The target, a DUF5611 domain-containing protein from Archaea: MQIQPIKRGHGKNLEGDGLRRILADVFGEEHVGESSGKYEVFYGALNPLRTWLEGKGLAVETIMKKDVDEEVARDTIKKYNQFLDRATGYTAKERIKRARKGG

The starting nanobody: EVQLVESGGGLVQPGRSLTLSCAASGFTVSNSIMGWYRQAPGKQRELVAAIFQQLTLYADSVKGRFTISRDNAKNSIYLQMNSLRPEDTALYYCARSDDFGEDADPYVWGQGTQVTVSS

Here is the predicted structure of the unmutated complex.
Amino acid sequence: MQIQPIKRGHGKNLEGDGLRRILADVFGEEHVGESSGKYEVFYGALNPLRTWLEGKGLAVETIMKKDVDEEVARDTIKKYNQFLDRATGYTAKERIKRARKGG
Amino acid sequence: EVQLVESGGGLVQPGRSLTLSCAASGFTVSNSIMGWYRQAPGKQRELVAAIFQQLTLYADSVKGRFTISRDNAKNSIYLQMNSLRPEDTALYYCARSDDFGEDADPYVWGQGTQVTVSS
């Protein structure tokens, strides 16, 4: 499990149904499930993505399928990054920079 | 500090094999998009292979000959290069990237290790 920081002021976009709506927009509503206040996405190589709000952050867990086509792998990672961008308010480069060891 | 250190390059004859290694420190490779890139003299740096968890991707020019792998316990990635050709001659870099594929913009690079394939 990783806790992704959410950009200051962005958290209101995730309140109520906000996180689910982002997941549905990015991955397709038919691929998004909910279990015990947590969301699960089975899409492309994601088997699954699990995500939920944890304090002021976004909890993220991923399990990837083996032996997917390269096009599926590319699409999966593109969608995963799009989701994180929308949910956290940070780009992938910004998230990586903020996740540096020691800071 | 974040650091990538490549090793295993050298001079080899066409048709032979090499294994490149990349040891990472300051972050965990298991949670990172990692890749091997190469740059031949006078050419642009190009993606050779990428790995994220169990997902892999290869440049068309190396498919079936090169294999990327990861050892989480050693916090390292590898590139097994088989059936080497003169056109594989390049400086090979390990990198941590923000995306998976040719449009990636890697933000951490190693120093590079030279691979020379010549008769």
């Amino acid at each position: 499990m990783q806790i992704q920081p959410i950009k200051r002021g962005h958290g209101k976009n995730l309140e109520g149904d906000g996180l689910r709506r982002i997941l549905a927009d990015v991955f397709g509503e038919e691929h998004v499930g909910e279990s015990s206040g947590k969301y699960e996405v089975f899409y492309g190589a994601l088997n699954p993505l699990r995500t939920w709000l944890e304090g002021k952050g976004l909890a993220v867990e991923t399990i990837m399928k083996k032996d997917v086509d390269e096009e599926v792998a590319r699409d999966t990672i593109k969608k995963y990054n799009q989701f994180l961008d929308r949910a956290t308010g940070y780009t992938a480069k910004e998230r990586i920079k903020r996740a540096r060891k020691g800071g | 500090e974040v650091q990538l250190v490549e090793s295993g390059g050298g001079l080899v004859q066409p048709g032979r094999s090499l294994t490149l290694s990349c040891a990472a420190s300051g972050f965990t490779v298991s949670n990172s998009i990692m890749g091997w890139y190469r740059q031949a003299p006078g050419k642009q740096r190009e993606l050779v292979a990428a790995i994220f968890q169990q997902l892999t991707l290869y440049a068309d020019s190396v498919k079936g000959r090169f294999t990327i792998s990861r050892d989480n316990a050693k916090n390292s990635i590898y590139l097994q290069m088989n059936s080497l050709r003169p056109e594989d001659t390049a400086l090979y870099y390990c990198a941590r990237s923000d995306d998976f594929g040719e449009d990636a913009d890697p933000y951490v690079w190693g120093q590079g290790t030279q691979v020379t394939v010549s008769s």

The site combined a largely hydrophobic patch, formed by target A45, M64, A73 and I77, with a basic helical stretch around target K93 and I96. Binder F52 and L55 in CDR2 and F100 in CDR3 covered the patch, while D98, D105 and Y107 in CDR3 met the basic stretch. Numbering is sequential along each chain and follows no antibody scheme. All structures and binding effects described here were predicted by computation, and none was measured.

The first mutant was Q53M, at a CDR2 glutamine that hydrogen-bonded to target T62 and packed against M64. It was predicted to bind worse than the start. No reliable pose emerged, but methionine lacks the amide group, so losing the bond to T62 was a plausible cause.

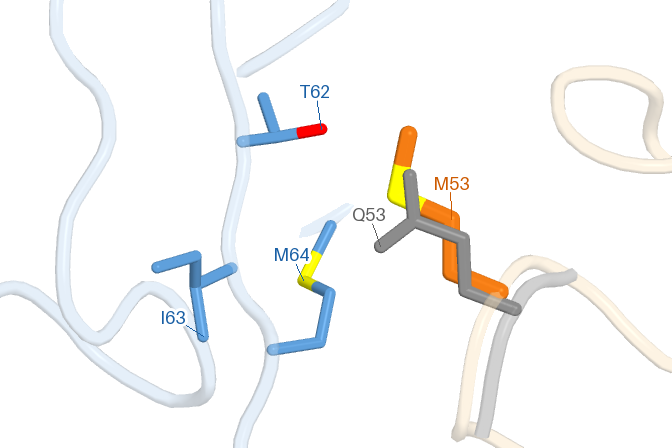
Q53M beside target T62, I63 and M64, with the old side chain gray, the new one orange and target residues blue. Each close-up shows one of several predicted models, with close polar atoms joined by dashes; the discussion ignores those that don't recur across predictions.

G26K put a lysine in CDR1, where glycine had made no consistent contact. Predicted affinity was essentially unchanged, and the mutation was dropped. The lysine only grazed target R100, and although binder R96 gained packing against target I96, this brought no evident benefit.

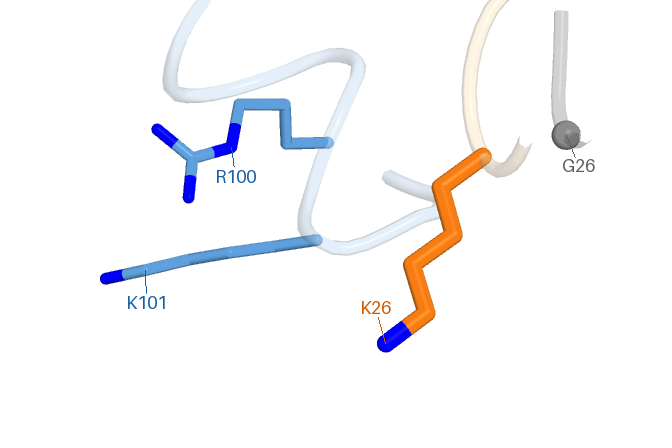
G26K with target R100 and K101.

Q54G removed a CDR2 side chain that rested against target K66. The mutant was predicted to bind about as well as the start and was not kept. Glycine made no lasting contact and binder Q53 lost its packing on target M64, so the glutamine's contact with K66 probably contributed little.

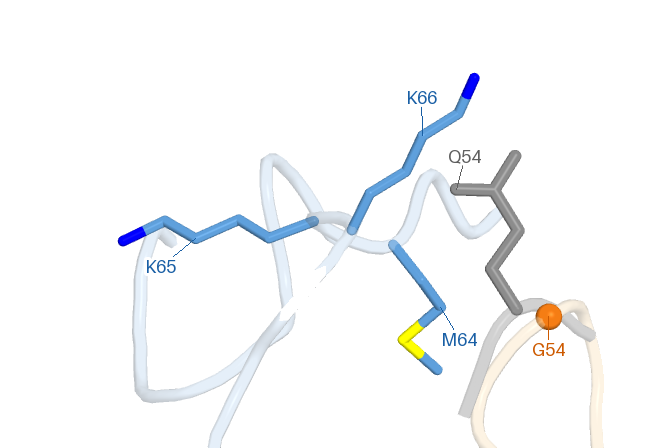
Q54G with target M64, K65 and K66.

In CDR3, D99P replaced an aspartate that lightly touched target I77 and N81. Predicted affinity was lower than for the start, and the binder could not be placed with confidence. Proline restricts the backbone and may have distorted the loop between binder D98 and F100, both of which engaged the target.

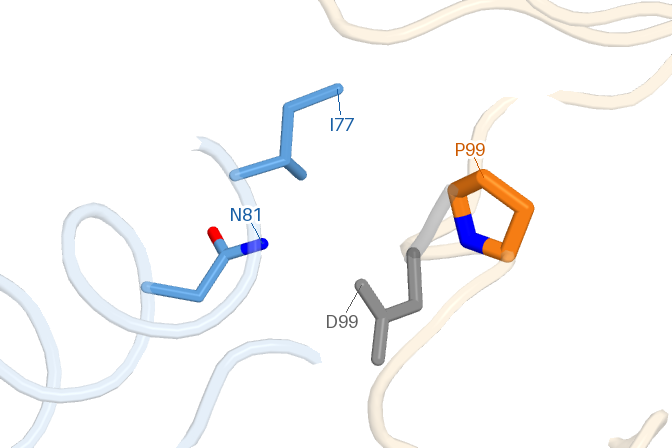
D99P with target I77 and N81.

Q54W exchanged the glutamine lying against target K66 for tryptophan. This mutant was predicted to bind worse than the start. Its pose was too uncertain to interpret, though the large ring may have been hard to accommodate beside the target loop.

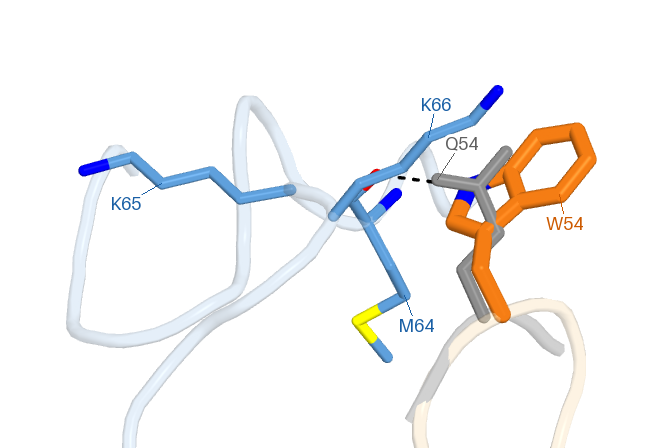
Q54W with target M64, K65 and K66.

L55K changed the CDR2 leucine seated among target A45, M64, A73 and I77. Predicted affinity was far lower than for the start, and no dependable pose was obtained. The likely reason was the cost of taking a charged amine out of water and placing it among nonpolar side chains.

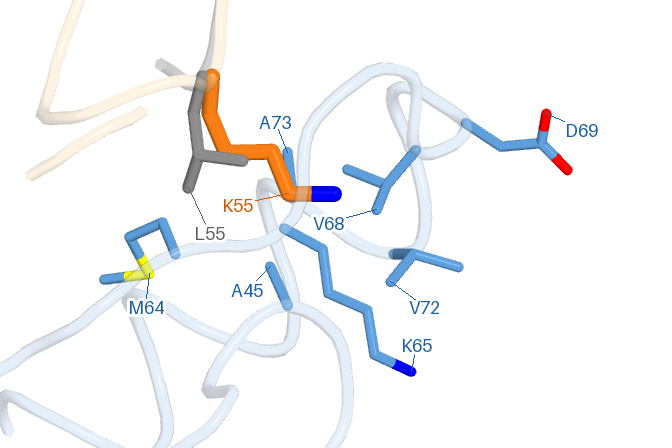
L55K laid onto the earlier design's pose, with target residues including A45, M64, V68 and A73.

S97M lengthened a CDR3 residue that just brushed target I96. The mutant was predicted to bind better than the start and became the best design so far. Methionine also only brushed I96, but binder E102 gained a salt bridge with target R74. The benefit may therefore have been indirect, through the shape of CDR3.

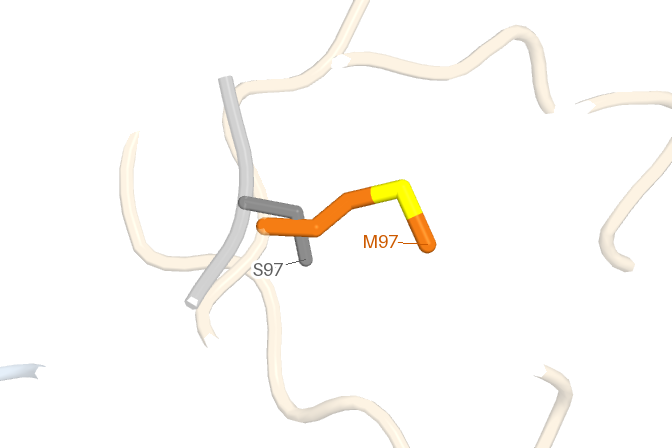
S97M, with no target residue close enough to draw.

On the S97M background, V108E placed an acid at a CDR3 position in marginal contact with target R100. Predicted affinity stayed about level, so valine remained. The glutamate found no stable partner. Elsewhere, binder D103 gained a salt bridge with target K78 and binder N31 lost its packing on target Q2, changes that may have offset each other.

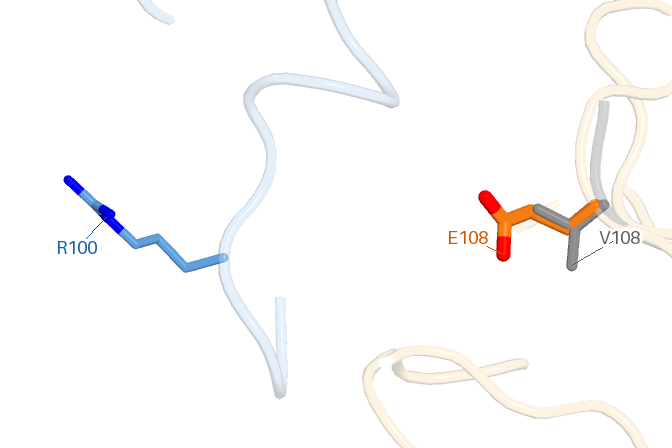
V108E with target R100.

E102D shortened the CDR3 acid that formed the salt bridge with target R74. The mutant was predicted to bind much like the best design so far and was set aside. Aspartate scarcely reached R74, while binder D103 paired with target K78, so one salt bridge may have stood in for the other.

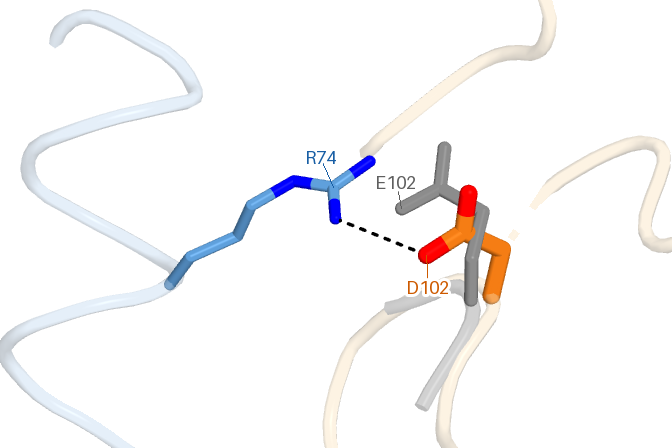
E102D with target R74.

Q54S put serine in place of the CDR2 glutamine that leaned on target K66. Predicted affinity was higher, making S97M with Q54S the best design so far. The serine hydrogen-bonded to the backbone of target K65. Its short side chain apparently fitted close to this loop and supplied a bond that neither glutamine nor glycine had made.

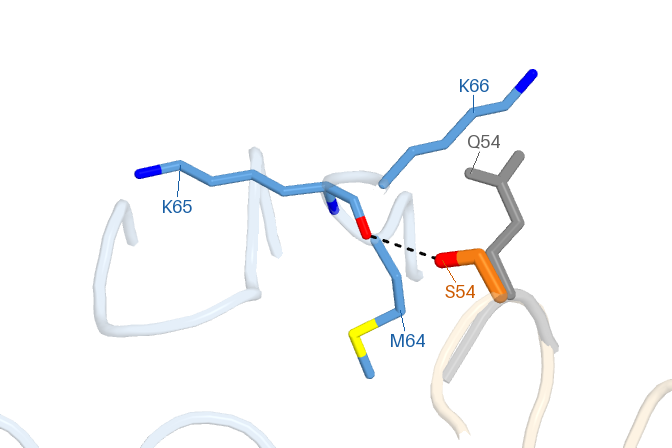
Q54S with target M64, K65 and K66.

L57N altered a CDR2 leucine that, in this design, packed against target E70. The mutant was predicted to bind worse than the best design so far. Asparagine hydrogen-bonded to and packed against target R74, and binder F100 also met R74, but the salt bridge from binder E102 disappeared. The new contacts probably did not repay the loss of that bridge and of the leucine's packing.

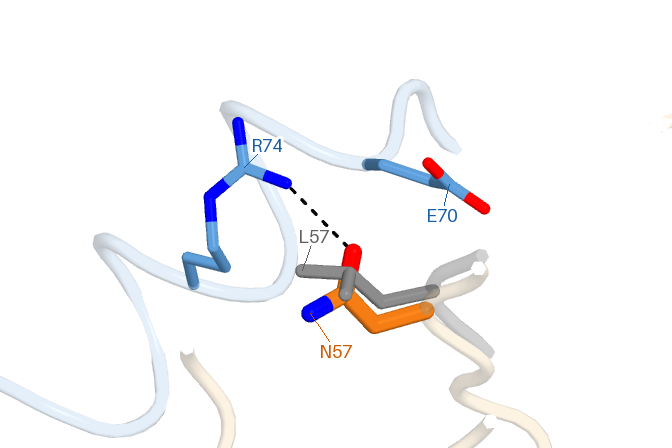
L57N with target E70 and R74.

I33V trimmed a methyl group from a CDR1 residue that only grazed target I77. Predicted affinity was far lower than for the best design so far. Valine made no persistent contact, and both the backbone hydrogen bond from binder D98 to target N81 and the bridge from binder E102 to target R74 were lost. Binder S54 gained a hydrogen bond to the target M64 backbone, as did binder D99 to target N81. The isoleucine may have mattered mainly as a support for CDR3.

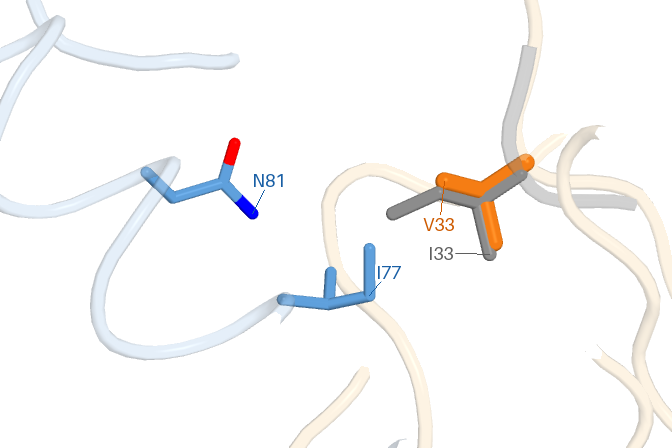
I33V with target I77 and N81.

A104G changed a CDR3 alanine that had no regular contact with the target. The mutant was predicted to bind worse, and alanine stayed. Glycine made no steady contact either; binder F52 gained packing on target Y80, while binder E102 lost its bridge to target R74. A more flexible loop could explain the result.

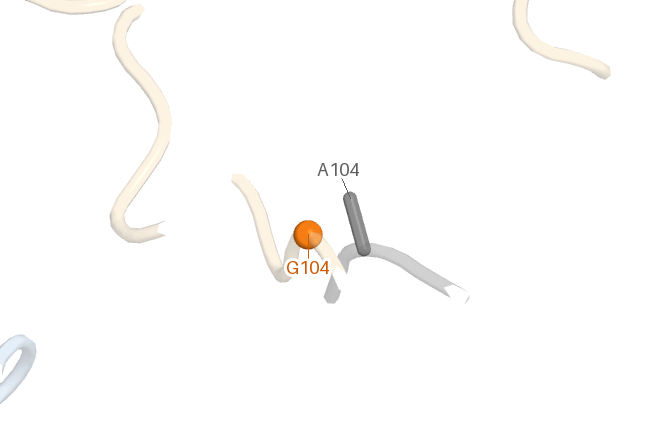
A104G, with no target residue near enough to show.

R96K swapped one basic residue for another at the base of CDR3, where the arginine lay against target I96. Predicted affinity was lower than for the best design so far. Lysine did not hold that contact, though binder F52 picked up target Y80. Since charge was conserved, arginine's reach and flat guanidinium group were probably what counted.

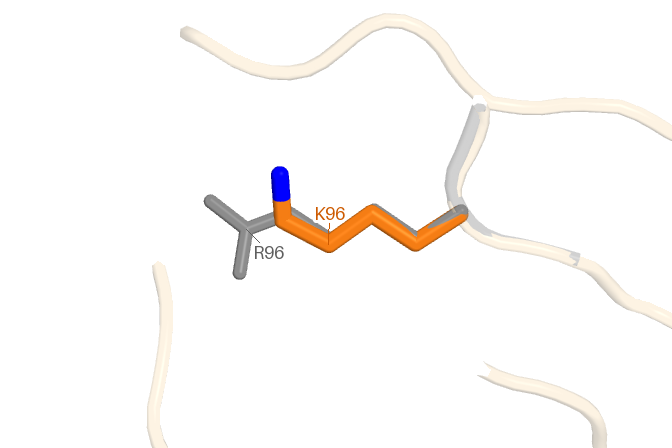
R96K, with the old binder laid onto the new pose and no target residue close enough to draw.

F27P replaced a CDR1 phenylalanine that lightly touched target R100. There was no clear change in predicted affinity, and the mutation was not carried forward. Proline packed against R100, while binder F52 and F100 gained packing on target Y80 and R74, respectively. The added contacts did not explain the flat result.

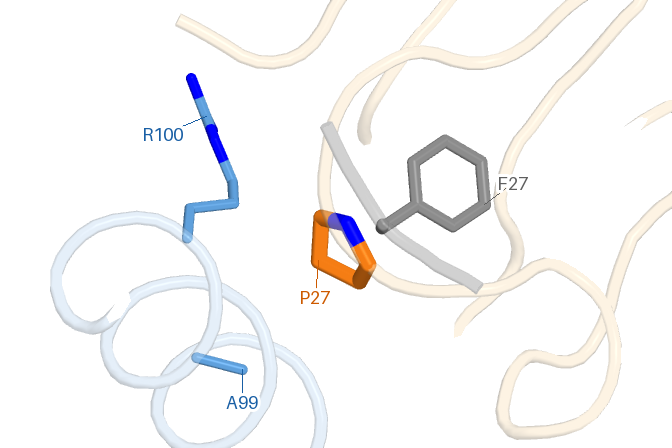
F27P with target A99 and R100.

Y58R introduced a positive charge at a CDR2 position whose backbone hydrogen-bonded to target E70. This mutant was predicted to bind worse than the best design so far. Arginine kept that bond and added a salt bridge with E70, and binder D99 and D103 paired with target K78. These gains left the outcome unexplained, although exposed salt bridges often yield little and the tyrosine may have supported CDR2.

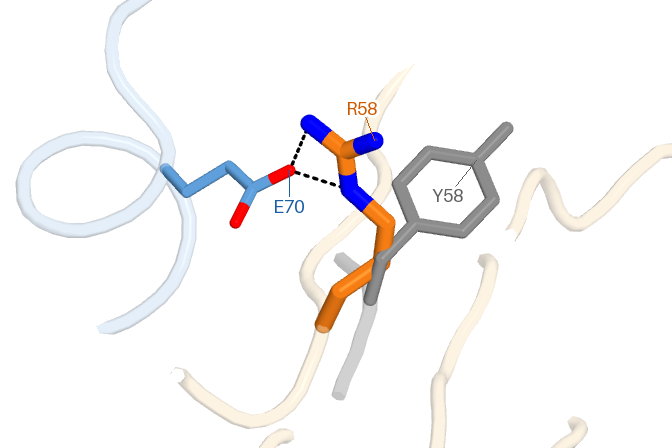
Y58R with target E70.

S54P replaced the serine that hydrogen-bonded to the backbone of target K65. Predicted affinity was lower, so serine was retained. Proline packed against target M64 and K66 but could not donate that bond, and neighboring binder Q53 lost its contacts with target T62 and M64. The rigid ring probably shifted this part of CDR2.

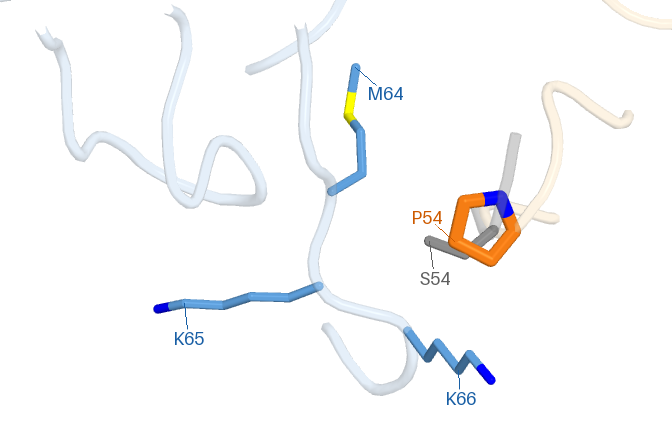
S54P with target M64, K65 and K66.

Y107D exchanged a CDR3 tyrosine, packed against target K93 and I96, for aspartate. The mutant was predicted to bind far better and became the best design so far. Aspartate still packed on I96. Binder D98 gained a salt bridge and binder D105 a backbone hydrogen bond, both with target K93, and binder F100 met target R74. A smaller, acidic residue likely suited this basic helix and let the loop settle around K93, although D107 formed no salt bridge itself.

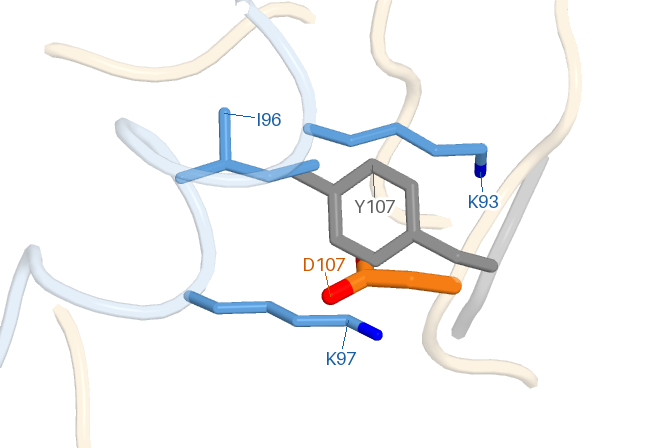
Y107D with target K93, I96 and K97.

D98M changed the CDR3 aspartate that packed and formed a salt bridge with target K93, and whose backbone bonded to target N81. Predicted affinity was far lower than for the best design so far. Methionine kept the backbone bond and packed against target A92, K93 and I96, but the salt bridge was gone. Binder D105 also lost its packing and backbone bond with K93, and binder D107 came away from I96. Hydrophobic packing seemed a poor substitute for this polar network.

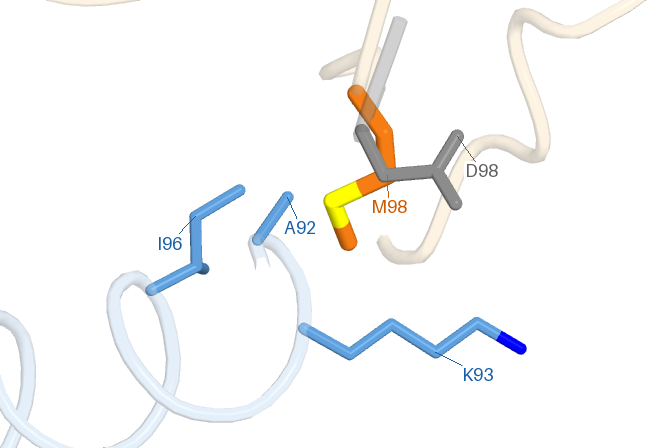
D98M with target A92, K93 and I96.

The best design overall carried Q54S, S97M and Y107D. It was predicted to bind far better than the start, and its interface was modelled with confidence.

Its sequence: EVQLVESGGGLVQPGRSLTLSCAASGFTVSNSIMGWYRQAPGKQRELVAAIFQSLTLYADSVKGRFTISRDNAKNSIYLQMNSLRPEDTALYYCARMDDFGEDADPDVWGQGTQVTVSS

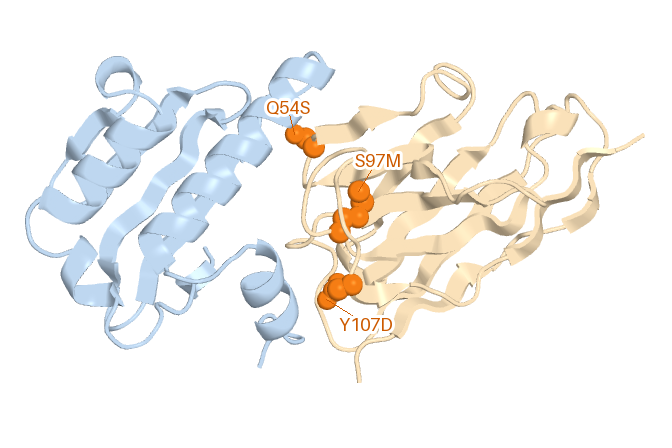
The whole final complex, with the target pale blue, the binder pale orange and side chains that differ from the start as orange spheres.

The predictions favored a binder that covered the target's hydrophobic patch with nonpolar side chains, here F52, L55 and F100. Of these, only L55 was varied, and lysine there was strongly disfavored. At the edge of the patch, they favored hydrogen bonds from binder Q53 to target T62 and from a small polar residue, serine, at binder position 54 to the target K65 backbone. Near target E70 and R74, binder L57 and Y58 were preferred to the asparagine and arginine tried in their place.

Against target K93 and I96, the predictions favored an acidic CDR3, with D98 and D105 pairing with the lysine, aspartate rather than tyrosine at 107, and arginine at 96 reaching the isoleucine. They also favored binder I33, M97 and A104, which had little or no direct contact and may have shaped the loop. The binder changes to avoid, on these predictions, were a positive charge at 55, methionine in place of the polar residues at 53 and 98, a bulky ring at 54, proline at 54 or 99, and smaller side chains at 33 or 104.